Designing a nanobody against an Archaeoglobales DUF7768 protein

Let us begin with a phenylalanine. It sits on a helix of our target, a DUF7768 domain-containing protein from Archaeoglobales, an oily ring among lysines and glutamates. Nearby strands and loops complete the site.

Here is the target: MRIVFVCSPFQGKAENIEKAKEYCRFVLEKGCIPLAPHIYFSQFMDDNNPEERRKALEMNKRLMEFCDELWIFGEEITEGMKEEIEHFRKIMGESRIRKIV

And here is our starting nanobody: EVQLVESGGGVVQPGGSLRLSCAASGFTISDYIMYWYRQAAGIERELIAAIFPSGSTFYVDSVKGRFTISRDNSENTMYLQMNSLRAEDTGLYYCAREDPDPDYPGYNGNGIDSWGQGTLVTVSS

Predicted structure:
């Protein structure tokens, strides 16, 4: 069973967390394990704190090492998403990245 | 043999409604993830809605609240009810069936093994 990194907007917004849950449901229905760190970390970390935001990004990159694929969700690609996509491309390759849109 | 045949496209004014149909043959529609895609001129096909075997649905933000995907298992047909249509909804609408192969080698596409021919929706005043 493949582990999929869910790449979607967050920016500290509750509506983006609800959307991310829907994206995780999509991944689940495809028979894969969704990993959406921003849903998890947002429960005890403050995205408006620059130090905590930077640390969350570092932790996301560490977690990507356990993912088989990265799936991009959402019509808008944020700066944080660009960093995640580029990092995943470097460590796993373009063939492991899918744009669901 | 798998076939998907879309129908219901046409010309409609902004704010209007259309209902698209996707008649499926050669497989049981409720056993697969089924999709609606849209292609505007000069743009790649984009996913807009999905319906899962469970009956759960997914919509992209641009159509959420305006479009409803559904299926009728006795007719082996999927539908897209489009309300509050806008000019930006103009395009070719395709139904598609998921590729159920879990060992799909490499990144060769978006996991679709069958497409319909497309039905044109034009929203103009």
């Amino acid at each position: 069973m493949r582990i999929v990194f869910v790449c979607s907007p967050f920016q500290g917004k509750a509506e983006n967390i609800e959307k991310a849950k829907e994206y995780c449901r999509f991944v689940l229905e495809k028979g894969c394990i969704p990993l959406a760190p921003h849903i998890y970390f947002s429960q005890f970390m403050d995205d408006n704190n620059p130090e905590e935001r930077r640390k969350a990004l570092e932790m996301n990159k560490r977690l990507m090492e356990f993912c088989d694929e990265l799936w991009i969700f959402g019509e808008e690609i944020t700066e944080g998403m660009k960093e995640e996509i580029e990092h995943f491309r470097k460590i796993m390759g373009e063939s492991r990245i899918r744009k669901i849109v | 043999e798998v076939q998907l045949v879309e129908s219901g496209g046409g010309v409609v004014q902004p704010g209007g409604s259309l209902r698209l149909s996707c008649a499926a043959s050669g497989f049981t529609i409720s056993d697969y993830i089924m999709y609606w895609y849209r292609q505007a001129a000069g743009i790649e096909r984009e996913l807009i809605a999905a319906i899962f075997p469970s009956g759960s649905t997914f919509y992209v933000d641009s159509v959420k609240g305006r479009f409803t995907i559904s299926r009728d298992n006795s007719e082996n047909t999927m539908y897209l009810q489009m309300n509050s249509l806008r000019a930006e909804d103009t395009g070719l609408y395709y139904c598609a069936r998921e590729d159920p192969d879990p060992d799909y080698p490499g990144y060769n596409g978006n996991g679709i093994d069958s497409w319909g021919q497309g039905t044109l929706v034009t929203v103009s005043s």

Residues are numbered sequentially along each chain, with no antibody scheme. Every structure and binding outcome here is a computer model's prediction, not a measurement.

That phenylalanine is the target's Phe26, and at the start the binder's Tyr35, Phe52 and Phe58 lie against it. Around it, the binder's Asp61, Lys64 and Glu98 form salt bridges with the target's Lys19, Glu22 and Lys30, respectively. A script picks the swaps. Each design is built on the running best and compared with it, and its swaps carry forward only if it takes over that place.

1. We start with F52Y in CDR2, plus E98W and G111W in CDR3. Phe52 rests on the target's Phe26 and Glu29, Glu98 pairs with its Lys30, and Gly111 grazes its Arg98. By the model, this design is far less likely to bind. No reliable pose emerges. Losing a salt bridge while adding two bulky rings is a plausible cause, though we cannot separate the swaps.

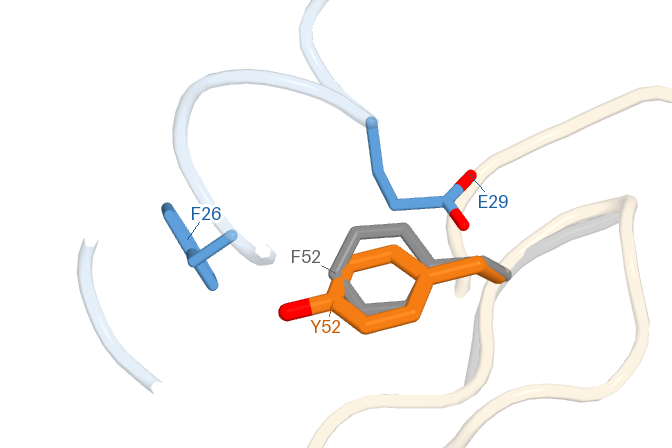
F52Y is laid onto the earlier pose, with the old side chain gray, the new one orange, and the target's Phe26 and Glu29 blue. These views use one predicted model apiece and draw its polar contacts as dashes; a bond that most other predictions lack is treated as absent in the text.

2. Next come S54N in CDR2 and D103E in CDR3. Ser54 hydrogen-bonds to the target's Glu29, while Asp103 just brushes its Arg2. The pair is expected to reduce affinity, and the binder's placement becomes uncertain. Both side chains grow, and asparagine may not reproduce serine's short-reach bond.

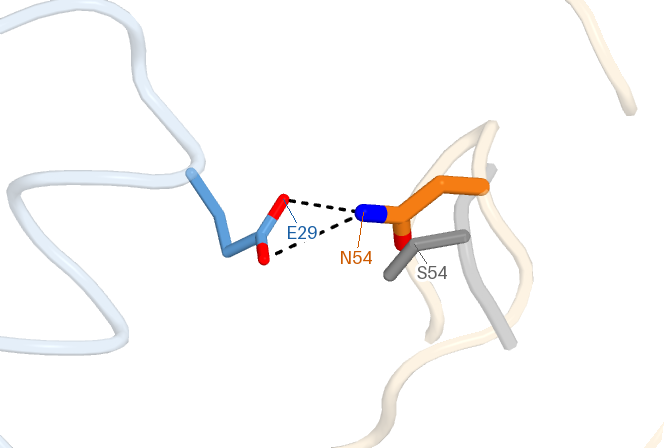
S54N is shown beside the target's Glu29.

3. G109E puts an acid at a CDR3 position with no lasting target contact. Predicted affinity stays about the same, so the swap is dropped. Glu109 does hydrogen-bond to the target's Arg98, but through backbone, which suggests that the new side chain adds little.

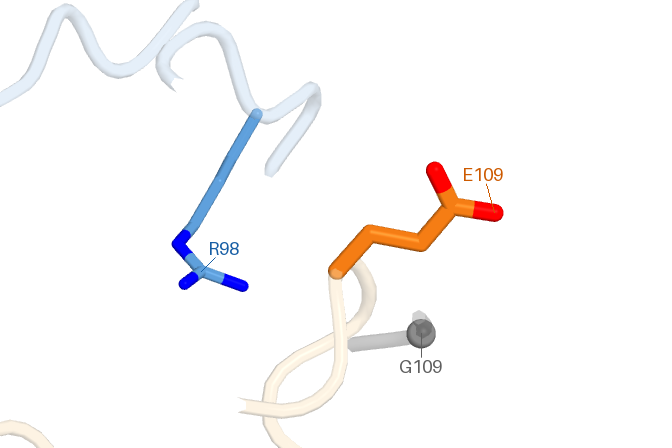
G109E appears with the target's Arg98.

4. Now take P53R in CDR2 and P105R in CDR3, where neither proline keeps in touch with the target. The model finds this design more likely to bind, and it becomes the running best. Arg53 only skims the target's Glu29, and Arg105 has no regular partner. Charge attraction or freer loops might help, but these contacts hardly explain the gain.

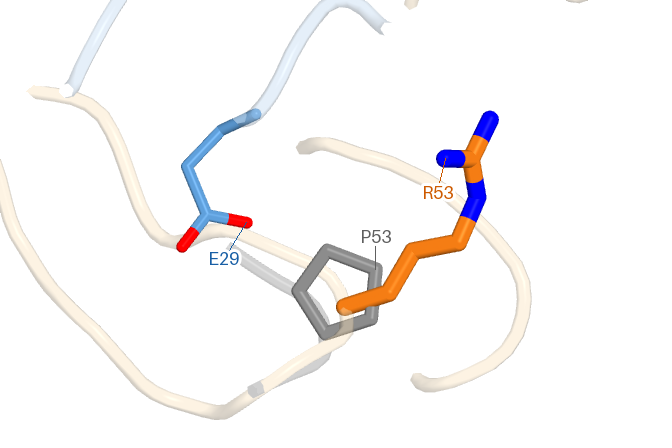
P53R is drawn near the target's Glu29.

5. Y32F and I33V in CDR1 arrive with G109D. Tyr32 holds no steady contact, Ile33 leans on the target's Lys30, and Gly109 now has a backbone hydrogen bond to its Arg98. Together they are expected to enhance affinity greatly, and we keep all three. Val33 still meets Lys30, while Phe32 and Asp109 stay largely clear of the target. Elsewhere, the binder's Phe52, Phe58 and Tyr107 gain packing on the target's Lys30, Glu22 and Ile97, respectively. Perhaps the loops settle more snugly, but no single swap can claim the credit.

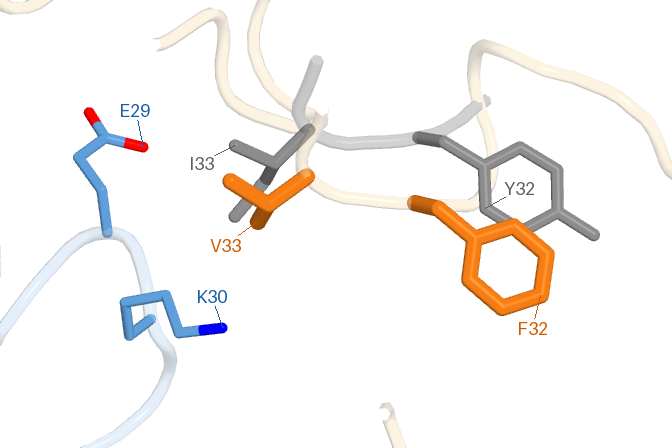
I33V and Y32F are shown with the target's Glu29 and Lys30.

6. F58K replaces a CDR2 ring nestled among the target's Glu22, Tyr23, Phe26 and Val101. Binding becomes far less likely, by the model, which cannot place the binder with confidence. Lysine could in principle pair with Glu22, but this patch appears to need a broad, nonpolar face.

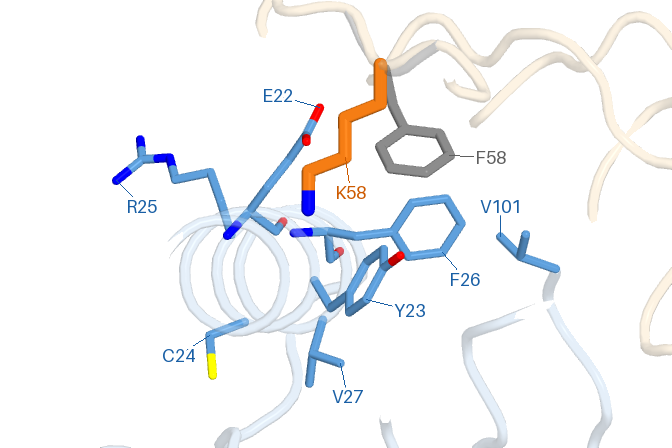
F58K is overlaid on the earlier pose, among target residues including Glu22, Tyr23, Phe26 and Val101.

7. Consider Y59T in CDR2 with E98T and Y104H in CDR3. Tyr59 lightly touches the target's Glu22, Glu98 bridges to its Lys30, and Tyr104 both lies against and hydrogen-bonds to its Arg2. This trio is expected to reduce affinity sharply. With no trustworthy pose we can only infer why, and the lost charge at position 98 is one suspect.

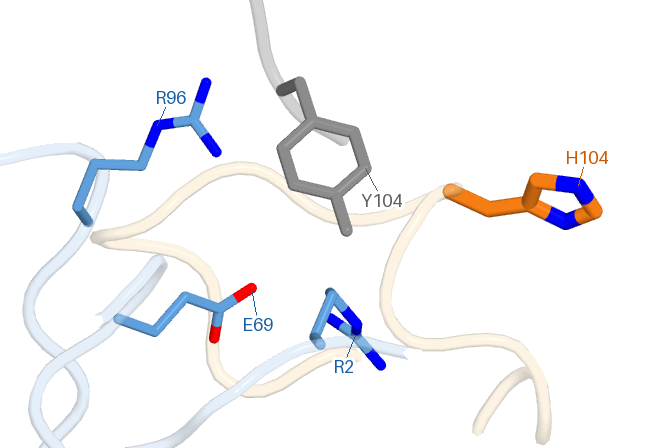
Y104H is laid onto the earlier pose near the target's Arg2, Glu69 and Arg96.

8. Three tyrosines change at once: Y35W in CDR1, and Y104R and Y107S in CDR3. Tyr35 hydrogen-bonds to the target's Lys30, Tyr104 holds its Arg2, and Tyr107 covers its Glu94, Ile97 and Arg98. The result is less likely to bind, by the model. Trp35 presses on the target's Phe26 and Lys30 without the hydrogen bond, and Arg104 and Ser107 find no stable partners. The binder's Val33 also leaves Lys30, and its Leu47 leaves Phe26, so the larger ring may be crowding its neighbors out.

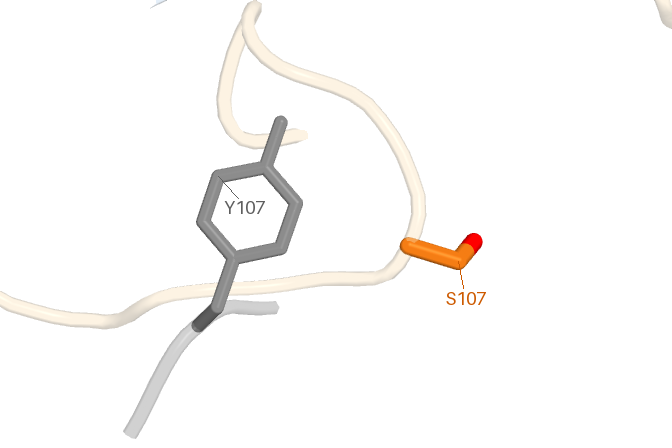
Y107S is shown with the old binder laid onto the new pose.

9. Y35N comes with S56R in CDR2. Tyr35 hydrogen-bonds to the target's Lys30, and Ser56 tucks against its Glu29, also with a hydrogen bond. These swaps are expected to reduce affinity a great deal, and no clear pose remains. Asparagine may be too short to reach, and arginine too long to fit, despite its complementary charge.

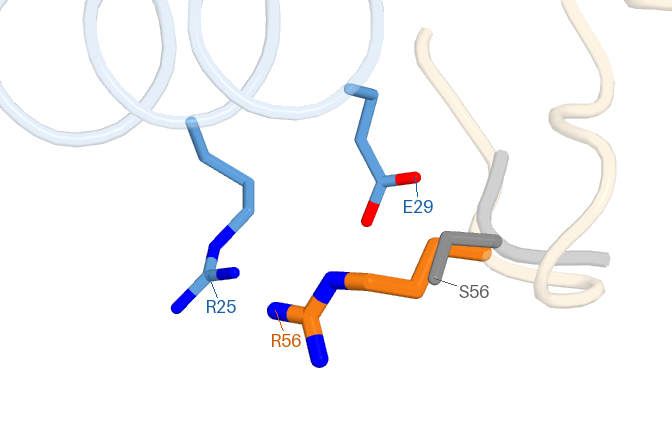
S56R appears beside the target's Arg25 and Glu29.

10. Here we have A50W and S54R in CDR2, with G106L in CDR3. Ala50 grazes the target's Phe26, Ser54 bonds to its Glu29, and Gly106 brushes its Ser95. The model judges binding far less likely and offers no dependable structure. Each swap enlarges a small residue near the target, so crowding is a reasonable guess.

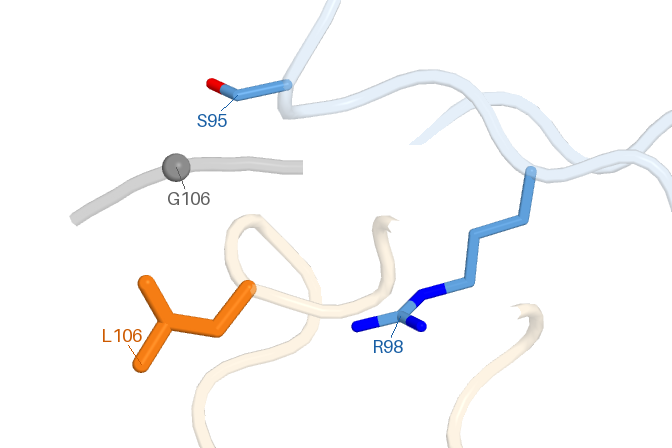
G106L is overlaid on the earlier pose with the target's Ser95 and Arg98.

11. F52Y now pairs with N108E in CDR3. Phe52 spans the target's Phe26, Glu29 and Lys30, while Asn108 has no persistent contact. This design is much less likely to bind, by the model, and its pose is unresolved. Both designs carrying Tyr52 fare badly, hinting that a hydroxyl fits poorly there, although neither tests it alone.

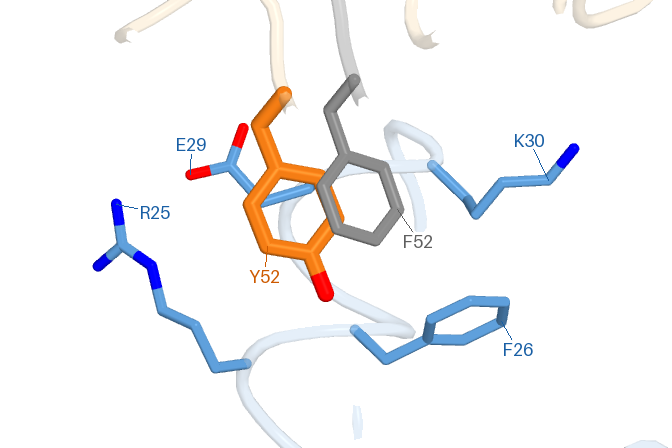
F52Y is drawn with the target's Arg25, Phe26, Glu29 and Lys30.

12. Next are V33D, F58Y and E98Q. Val33 and Glu98 meet the target's Lys30, by packing and by charge, and Phe58 occupies the patch around its Tyr23 and Phe26. A large reduction in affinity is expected, with no convincing pose. Two nonpolar contacts turn more polar and a salt bridge loses its acid, and any of these could be responsible.

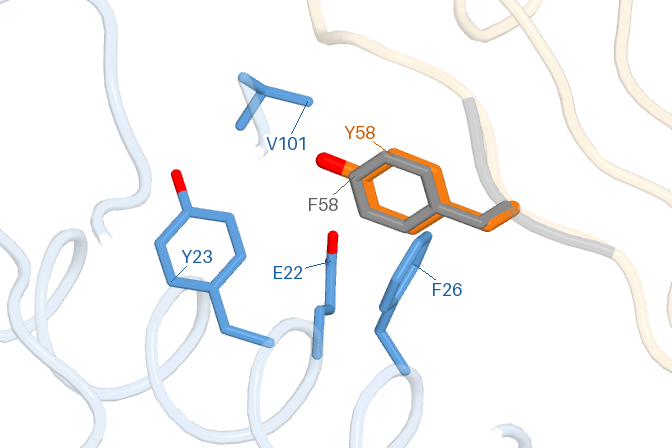
F58Y is shown among the target's Glu22, Tyr23, Phe26 and Val101.

13. S54N joins E98G and N110Q. Ser54 bonds to the target's Glu29, Glu98 pairs with its Lys30, and Asn110 in CDR3 skims its Arg98 and Lys99. By the model, binding is far less likely, and the binder finds no settled position. Every design that replaces Glu98 falls steeply, which points to its salt bridge, though other swaps always come along.

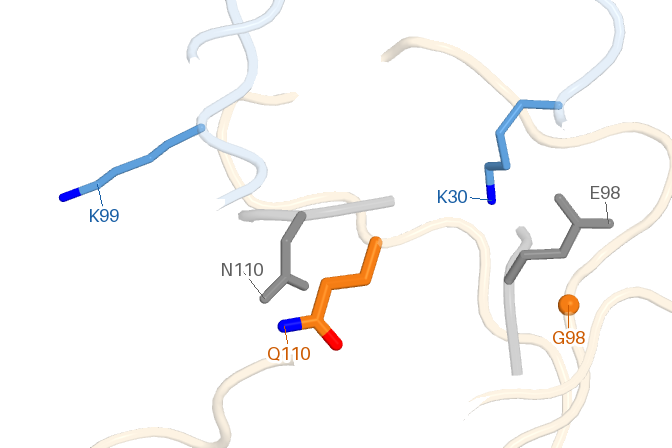
N110Q and E98G appear with the target's Lys30 and Lys99.

14. Y104F removes just the hydroxyl from the tyrosine that rests on and hydrogen-bonds to the target's Arg2. Expected affinity is essentially unchanged, and tyrosine stays. Phe104 lies instead on the target's Glu69 and Arg96, while the binder's Pro102 picks up a backbone hydrogen bond to Arg2. The new contacts may offset the lost ones.

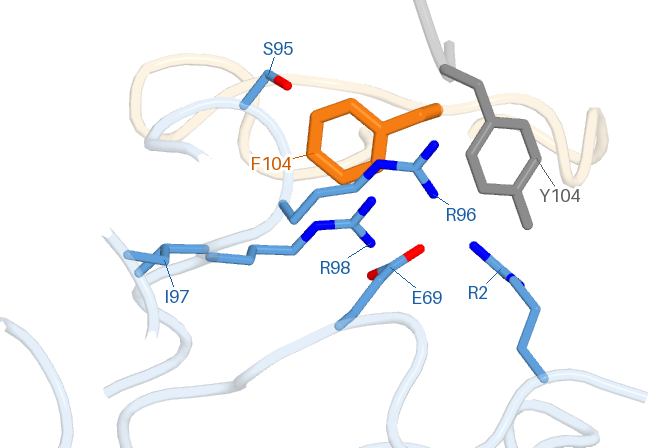
Y104F is drawn with target residues including Arg2, Glu69 and Arg96.

15. Y107D puts a small acid in place of the ring lying across the target's Glu94, Ile97 and Arg98. The swap is expected to enhance affinity, giving us a new running best. Asp107 itself keeps no regular contact. However, the binder's Tyr104 gains a backbone hydrogen bond to the target's Ser95, and its Asn110 bonds to the target's backbone at Lys99. CDR3 seems to reseat favorably, even though the binder's Lys64 now sits near the like charge of the target's Lys19.

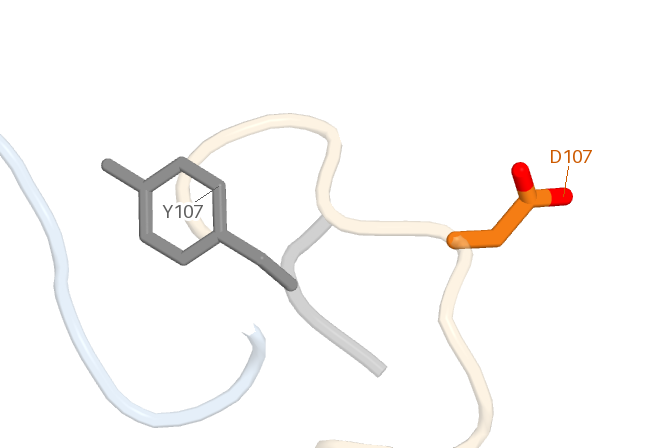
Y107D is shown with the old binder superimposed on the new pose.

16. Now for Y104E. In the running best, Tyr104 rests on the target's Glu69 and Arg96, hydrogen-bonds to Glu69, and has that backbone bond to Ser95. The model finds the variant less likely to bind. Glu104 loses these contacts, plausibly because it lacks a ring and is repelled by Glu69. The binder's Glu46 also ends up near another acid, the target's Glu75.

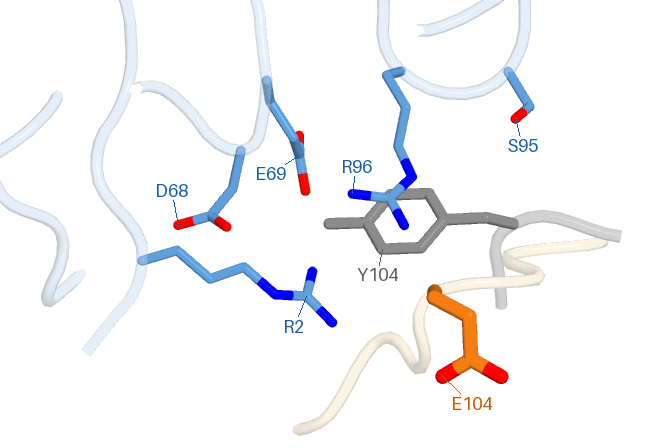
Y104E appears with the target's Arg2, Asp68, Glu69, Ser95 and Arg96.

17. A50L enlarges a side chain that only just reaches the target's Phe26. It is expected to reduce affinity severely. Leu50 does pack against Phe26, but the binder shifts: its Leu47 leaves that ring, its Val60 leaves the target's Val101, and its Lys64 moves away from the target's Lys19. The extra bulk probably acts as a wedge.

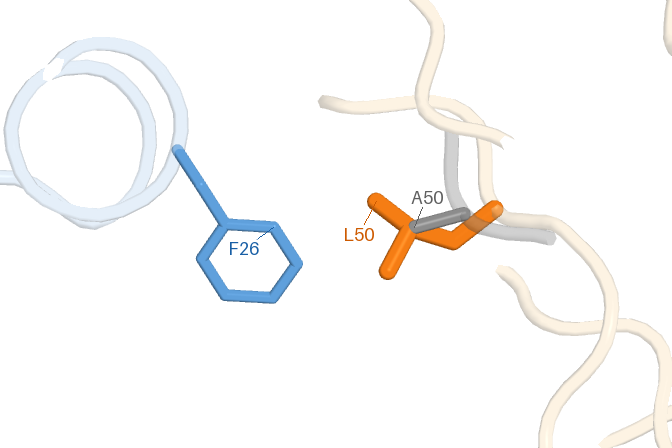
A50L is shown beside the target's Phe26.

18. We return to Y104F, with Tyr104 now engaging the target's Glu69, Ser95 and Arg96. This time binding is less likely, by the model. Phe104 has no lasting contact, and the binder's Phe58 and Asn110 let go of the target's Glu22 and Lys99. Its Glu46 approaches the target's Glu75, while its Lys64 withdraws from Lys19. The hydroxyl, dispensable in design 14, seems to matter once it can bond to Glu69, so a swap's effect can depend on the rest of its loop.

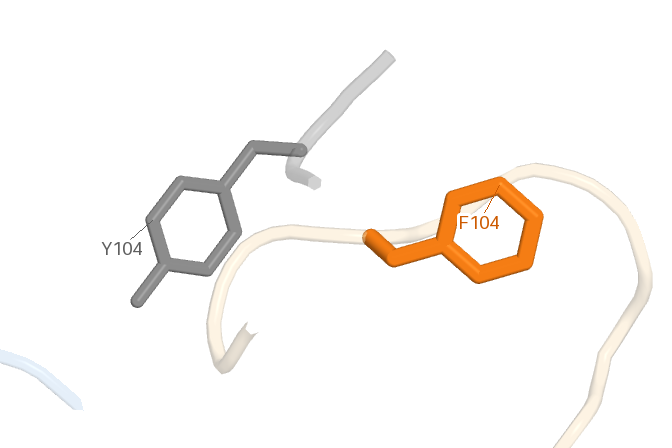
Y104F is drawn with the old binder laid onto the new pose.

19. A50M comes with N108I. Ala50 sits at the edge of the target's Phe26, and Asn108 now hydrogen-bonds to the target's backbone at Ile97. The pair is expected to reduce affinity greatly, leaving no credible pose. Methionine may crowd the site as leucine seems to, and isoleucine's side chain cannot make asparagine's bond.

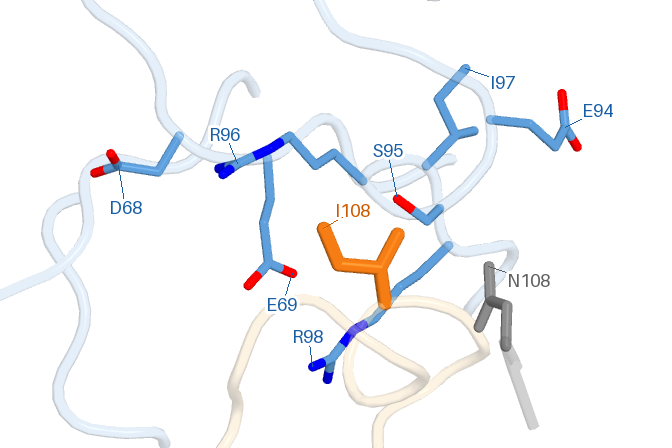
N108I is overlaid on the earlier pose near target residues including Arg96, Ile97 and Arg98.

The overall best is design 15, which carries Y32F, I33V, P53R, P105R, Y107D and G109D. By the model, it is far more likely to bind than the starting nanobody, and its interface is predicted with confidence.

Its sequence is: EVQLVESGGGVVQPGGSLRLSCAASGFTISDFVMYWYRQAAGIERELIAAIFRSGSTFYVDSVKGRFTISRDNSENTMYLQMNSLRAEDTGLYYCAREDPDPDYRGDNDNGIDSWGQGTLVTVSS

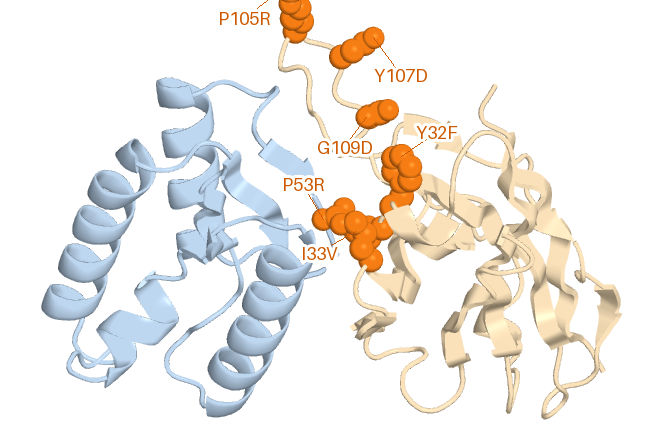
The whole final complex shows the target in pale blue and the binder in pale orange, with side chains that differ from the start as orange spheres.

So what does this target want? The predictions favor a nonpolar cradle for its Phe26, built from the binder's Leu47, Phe52 and Phe58, with Val60 against the target's Val101 and a small alanine at binder position 50. Around that, they favor matched partners: Val33, Tyr35 and Glu98 for the target's Lys30, short Ser54 and Ser56 for its Glu29, and Asp61 and Lys64 for its Lys19 and Glu22. In CDR3, they prefer Tyr104 against the target's Glu69 and Arg96, Asn108 and Asn110 along its strand backbone, and aspartate over tyrosine at 107, even without direct contact.

Single swaps give the clearest predicted warnings for the binder: avoid bulk at 50, lysine at 58 and, once Asp107 is present, giving up the tyrosine at 104. Combined swaps suggest, less firmly, keeping the acid at 98, Tyr35 and Phe52 as they are, and small polar side chains at 54 and 56.